Reading a Minibinder Interface on KdsC

A tyrosine in a loop is the only aromatic residue in this patch of KdsC, the 3-deoxy-D-manno-octulosonate 8-phosphate phosphatase of Gammaproteobacteria. Charged, polar and small nonpolar residues surround it. All structures here, and every gain, loss or tie, are computed estimates rather than measurements.

Target: MNEIYQKAKHIKLFAMDVDGILSDGQIIYNSEGTETKAFYVQDGLGLQALKQSGIILAIITGRSSAMVDRRAKELGISHIIQGQDDKLTALVGLTKKLGIELSHCAYIGDDLPDLKAVREAGFGISVPNGCEQTRAVSDYITTKTGGNGAVREVCELILKAQNNFDAFIATFQ

Starting binder, 75 residues: SEAALLRAVEERYADLKTRLNAIAIRGGDSPEDRREIRAIVAEIRRLYRRHPRIFRRYFLKNPAAFERRLRDFEQ

Folding the sequences together gives this model.
């Protein structure tokens, strides 16, 4: 496990897609023309633990949604880029703004718009329900699928690699 | 075709990495796990040797880092 933990050890920024990552990738419309998104609750606690450990969190998504704004506010995620299909350019721009090297960024994505960001990030991550091309360039493929624990899995991996997992658990024991 | 070849290599490499990651996450310390890791890494090396231009163009940011990562899994 040394190589995967070594990449996670140096992460200062964790950026993530929404659809297919924080959600399972379903777009749900009702007959009244409104949209629904489902977020996985356990991802929230993992992300809050990362934030408390000093990791900067970001969302980069091609869609625009008030539901994403609401979820990001709940989690205290202040770096939200919506309506952006060019994930790598957005990630690079954010790293320059924050003074963080791309080599210290983790990026998790599932689809072709994520491919360059997954490849170029210091710790590129994809999910089992992601496309072949993006999985092929990733450093790590989660065991859990997007919307069903993939983000929580990565949060715990980073917490463990940075020796913050036991402290996280202790606050609930 | 060239596109069909790329897709086949993409699929095979993603499958191999998924199998490798599954062992690594559960610790990967048993003699059986170590043997399986070595077999998977050997398969990744064979895939790279057969398609070095595909790997360099589409999968790798740094070939030296790639080999280093494979050795780290084996140890």
């Amino acid at each position: 496990m040394n190589e995967i933990y070594q990449k996670a050890k140096h992460i200062k920024l964790f950026a993530m897609d929404v659809d297919g990552i924080l959600s399972d990738g379903q777009i749900i419309y009702n007959s009244e023309g409104t949209e629904t998104k489902a977020f996985y609750v356990q991802d929230g606690l993992g992300l809050q633990a990362l934030k408390q450990s000093g990791i900067i969190l970001a969302i980069i998504t091609g869609r625009s949604s008030a539901m994403v704004d609401r979820r990001a506010k709940e989690l205290g995620i202040s770096h939200i880029i919506q309506g952006q299909d060019d994930k790598l350019t957005a990630l690079v721009g954010l790293t320059k703004k924050l003074g963080i090297e791309l080599s210290h960024c983790a990026y998790i994505g599932d689809d072709l718009p994520d491919l360059k960001a997954v490849r170029e990030a210091g710790f590129g991550i994809s999910v089992p329900n992601g496309c072949e091309q993006t999985r092929a360039v990733s450093d790590y493929i989660t065991t859990k699928t997007g919307g069903n624990g993939a983000v929580r899995e990565v949060c715990e991996l980073i917490l463990k690699a940075q020796n913050n997992f036991d402290a996280f658990i202790a606050t609930f024991q | 075709s060239e596109a069909a070849l790329l897709r086949a290599v993409e699929e095979r490499y993603a499958d191999l990495k998924t199998r490798l990651n599954a062992i690594a996450i559960r610790g990967g310390d048993s003699p059986e796990d170590r043997r399986e890791i070595r077999a998977i890494v050997a398969e990744i090396r064979r895939l790279y040797r057969r398609h070095p231009r595909i790997f360099r163009r589409y999968f790798l940011k740094n070939p030296a880092a790639f080999e280093r990562r494979l050795r780290d899994f084996e140890q």

Each mutant edits the binder and is compared with the reference, the best design so far. The first reference is the starting binder, which has no reliably predicted position on the target.

Q: What does A14R+K17R, in the first helix, do?

A: It scores below the reference. Even with two new arginines the binder finds no definite placement, so contacts cannot explain the drop.

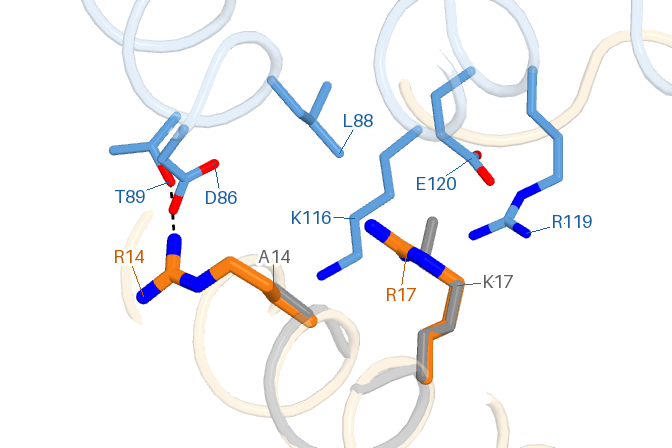
A14R+K17R near target D86, R119 and E120, with old side chains gray, new ones orange and target residues blue. In every panel, a dashed line is a polar contact in that particular model; some don't hold up in repeat predictions, and the text doesn't count them.

Q: How does E10K+Y13D fare?

A: The calculation disfavors it. One charge is reversed and a ring becomes an acid, but the docking remains too uncertain to interpret.

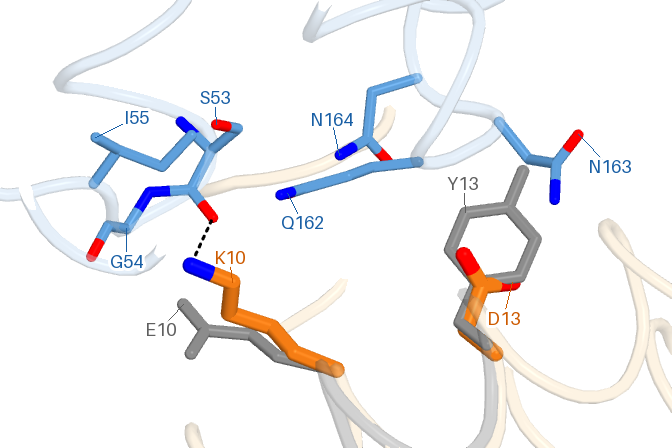
E10K+Y13D near target S53, I55 and N163.

Q: And E10N+I25G?

A: This scores below the reference too. Removing a charge and a branched side chain leaves the binder's position unresolved.

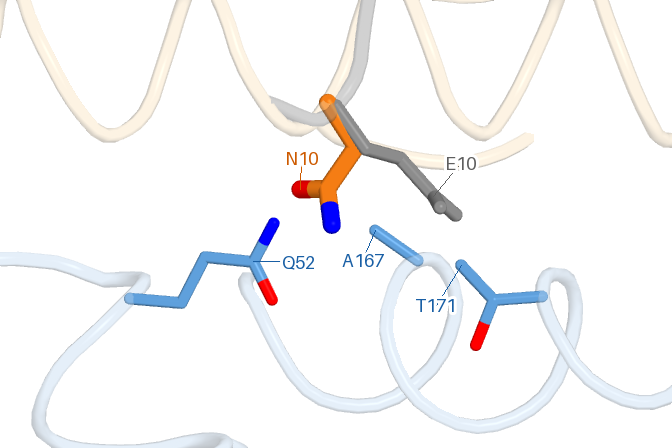
E10N near target Q52, A167 and T171.

Q: What happens with E11R+I25N?

A: The modelled interface improves greatly, and this mutant becomes the reference. A defined pose appears: binder R11 forms a salt bridge with target E132, while binder N25 hydrogen-bonds to target Y140, T143 and E153. The old glutamate would probably repel E132, and isoleucine's side chain cannot make hydrogen bonds. Either edit, or both, may be responsible.

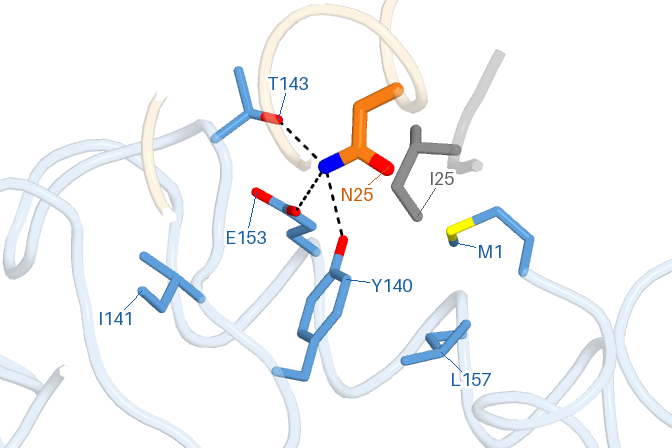
I25N beside target Y140, T143 and E153.

Q: What follows from N25W+D72S?

A: Predicted affinity falls sharply, and the pose becomes unreliable. A bulky indole probably cannot reproduce N25's hydrogen bonds. In the binder's fourth helix, serine also lacks the charge and reach of D72, which bonds to the backbone of target M1 and N2.

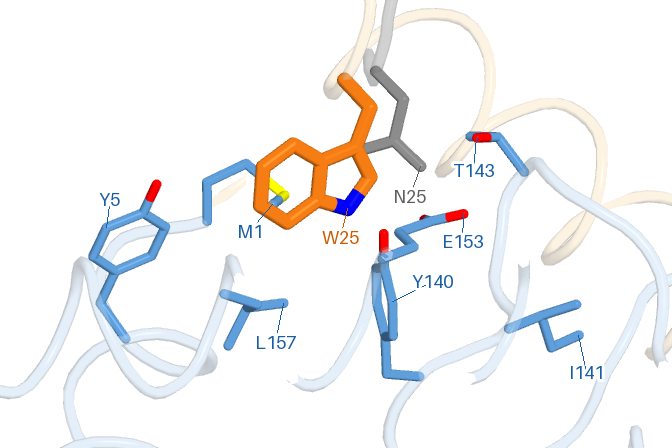
N25W beside target Y140, T143 and E153.

Q: How does E10S+K61D compare?

A: The modelled interface deteriorates. Binder E10 rests against target Q133, whereas serine only grazes target E132 and A136. The binder's loop residue K61 hydrogen-bonds to the backbone of target A121; aspartate makes no lasting contact, plausibly because it is shorter and cannot donate that bond.

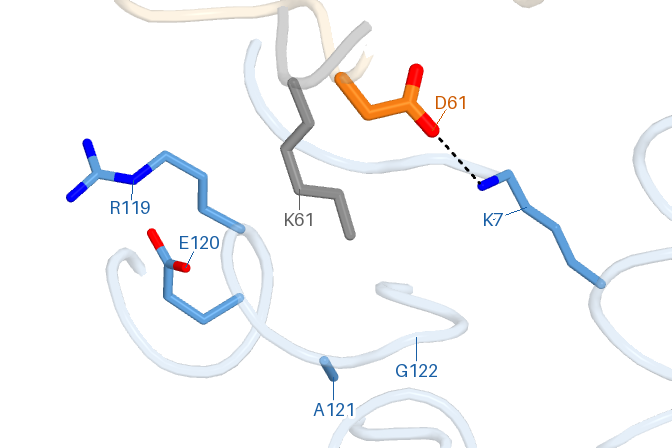
K61D near target E120 and A121.

Q: What about Y13F+N21Y?

A: It is expected to enhance affinity substantially and becomes the reference. Binder F13 lies against target A136, as the tyrosine did. Binder Y21 trades asparagine's backbone bond to target I141 for one to D139, and packs against target M1, I4, D139, Y140 and I141. Covering this largely nonpolar surface is the likelier source of the gain, though neither edit is tested alone.

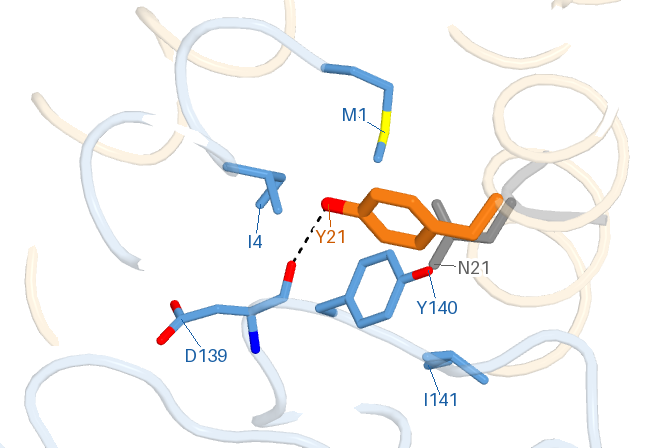
N21Y among target M1, I4, D139, Y140 and I141.

Q: Where does E10K+T18R land?

A: Far below the reference, with no dependable pose. Binder T18 fits against target P128 and I141 and hydrogen-bonds to R135, so arginine there may bring crowding and repulsion. Lysine also replaces E10, the partner of target Q133.

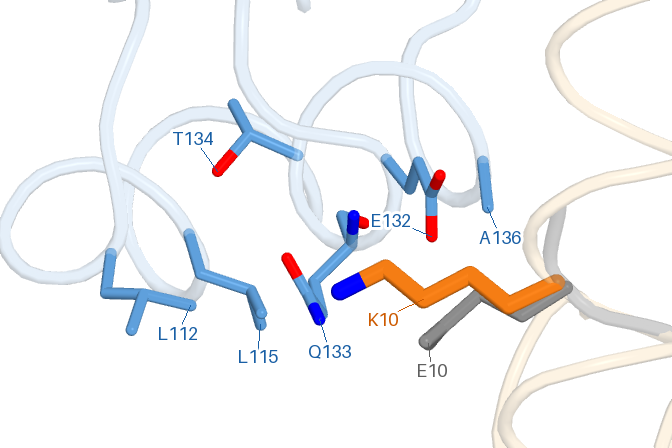
E10K near target E132, Q133 and A136.

Q: What is the effect of A24L+R69I?

A: The calculation strongly disfavors it, and the docking becomes uncertain. Binder A24 touches target M1, where leucine may not fit. Isoleucine cannot keep binder R69's salt bridge to target D139, although it removes a positive charge close to target K7.

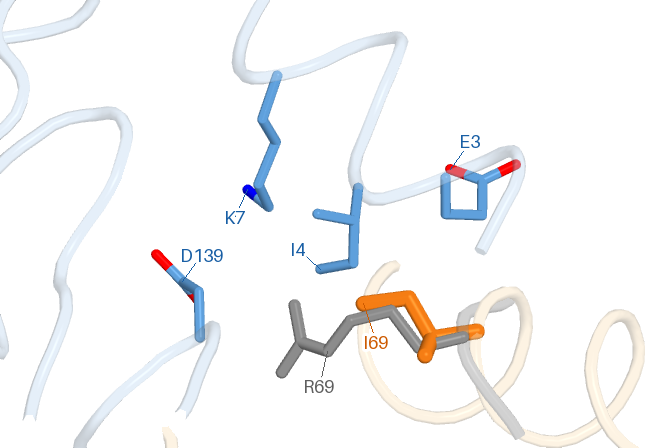
R69I near target E3, K7 and D139.

Q: What does R68K+F73L do in the fourth helix?

A: The modelled interface deteriorates markedly. Binder K68 keeps arginine's salt bridge to target E3 but not its packing, and L73 only brushes target M1, which phenylalanine packs against. Binder Y21 also loses target I141. Even conservative edits can apparently loosen the fit.

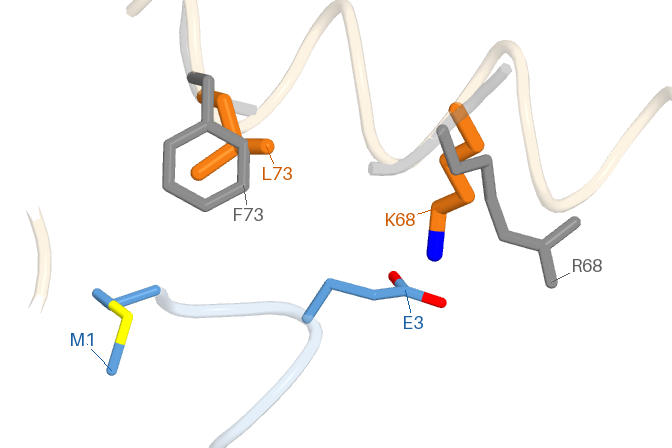
R68K+F73L beside target M1 and E3.

Q: How is A14V+Y21W judged?

A: It is expected to reduce affinity considerably. Tryptophan keeps only target I4 and Y140 of tyrosine's partners. Valine gains target A136 but loses alanine's contact with E132 and backbone bond to R135, and binder D15 and T18 lose their bonds to that arginine too. The added bulk may push the helix out of place.

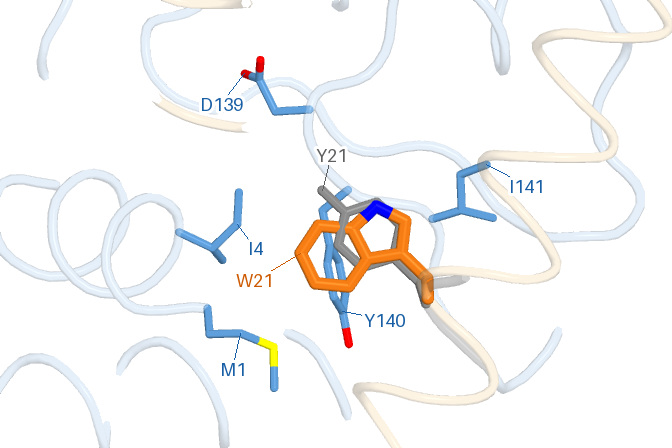
Y21W among target I4, D139 and Y140.

Q: What comes of E10Q+Y21L?

A: It scores below the reference. Binder Q10 adds a hydrogen bond to target Q133, but L21 reaches only target Y140 and I141, and binder N25 loses its bond to target E153. Leucine seems to cover too little of the surface under the ring.

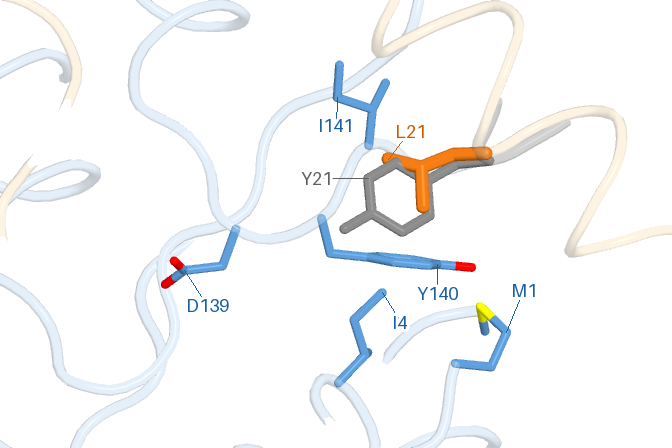
Y21L among target M1, I4, Y140 and I141.

Q: And Y21F+F59L?

A: The calculation finds little difference, so the reference stays. Binder F21 retains tyrosine's packing without the bond to target D139, suggesting that the ring matters more than its hydroxyl. In the third helix, leucine weakens binder F59's contact with target A136 at no evident net cost.

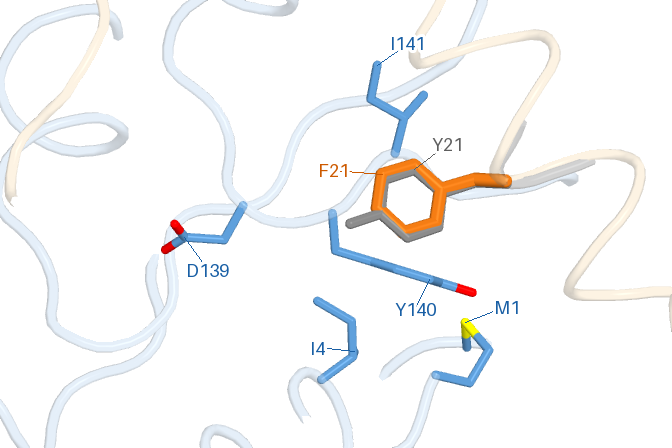
Y21F among target M1, I4, D139, Y140 and I141.

Q: What happens with K17A+K61I?

A: The mutant scores far below the reference and has no settled placement. Binder K17 hydrogen-bonds to the backbone of target R135, A136 and S138, and K61 to that of E120 and A121. Both lysines probably serve carbonyls exposed at helix ends, which nonpolar side chains cannot do.

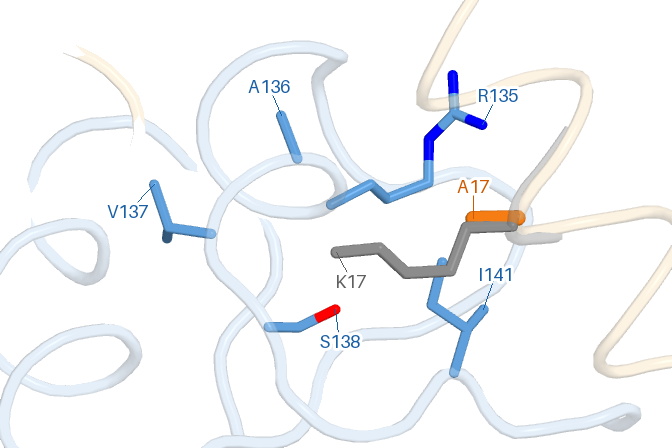
K17A near target R135, A136 and S138.

Q: How does E10L+K61W fare?

A: Predicted affinity drops steeply. Binder L10 contacts target A136 in place of Q133, and W61 forms no stable contact. As with aspartate and isoleucine at position 61, the loss of lysine's backbone bonds is a plausible cause.

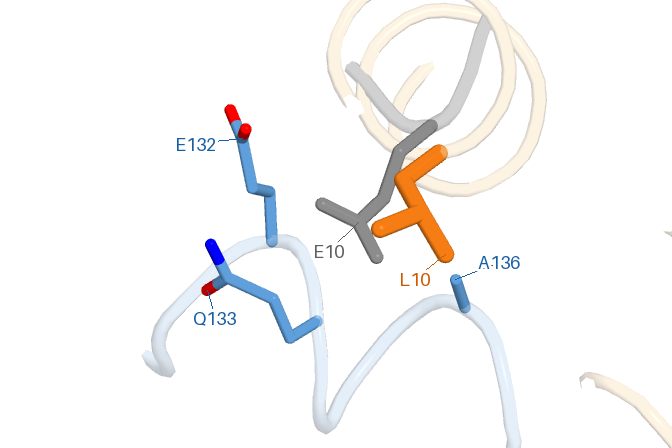
E10L beside target E132, Q133 and A136.

Q: What does R11E+A14K do?

A: It is heavily disfavored by the calculation, and the pose is no longer clear. Glutamate replaces the salt bridge to target E132 with a like charge. Lysine puts a long, positive side chain where alanine nestles against target R135. Either could disrupt the fit.

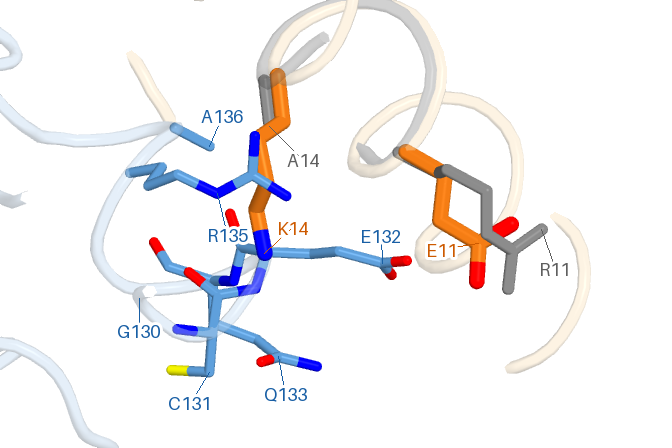
R11E+A14K near target E132 and R135.

Q: What about R7M+R68E?

A: The modelled interface holds roughly level, and the reference stays. Binder M7 skims target E132, where arginine makes no consistent contact. Binder E68 loses the salt bridge to target E3 but keeps the packing, while binder R69 picks up that bridge, perhaps compensating.

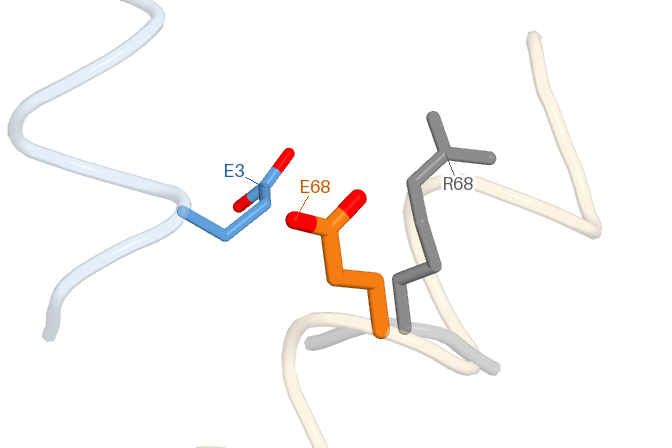
R68E beside target E3.

The best design carries E11R+Y13F+N21Y+I25N and scores far above the start, with a confidently predicted interface.

Final binder: SEAALLRAVERRFADLKTRLYAIANRGGDSPEDRREIRAIVAEIRRLYRRHPRIFRRYFLKNPAAFERRLRDFEQ

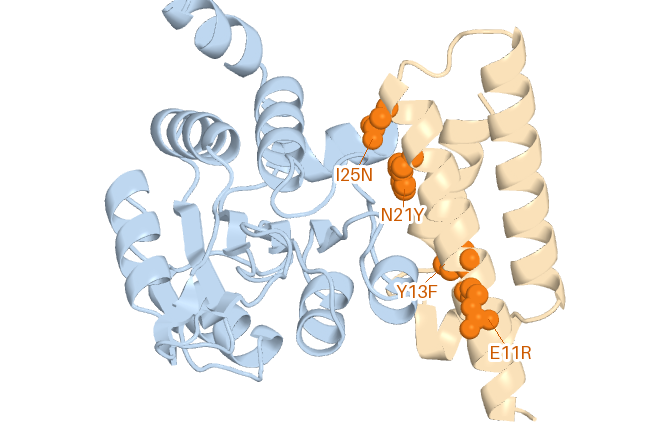
The final complex, with the target pale blue, the binder pale orange and side chains that differ from the start as orange spheres.

What does this target want? Because the edits come in pairs, each preference is an inference. The predictions favor a first helix with arginine at binder position 11 facing target E132, tyrosine or phenylalanine at 21 over target M1, I4, Y140 and I141, and asparagine at 25 bonding to target Y140, T143 and E153. They favor lysines at binder positions 17 and 61 for the target's backbone, compact residues at 14, 18 and 24, and binder D15 paired with target R135. In the fourth helix, binder R69, D72 and F73 hold target D139 and the target's N-terminus.

Binder positions 7 and 59 look more tolerant, as does 68, where packing may matter more than charge. The predictions argue against an acid at 11, added bulk at 14, 18, 24 or 25, leucine or tryptophan at 21, and giving up either backbone-bonding lysine.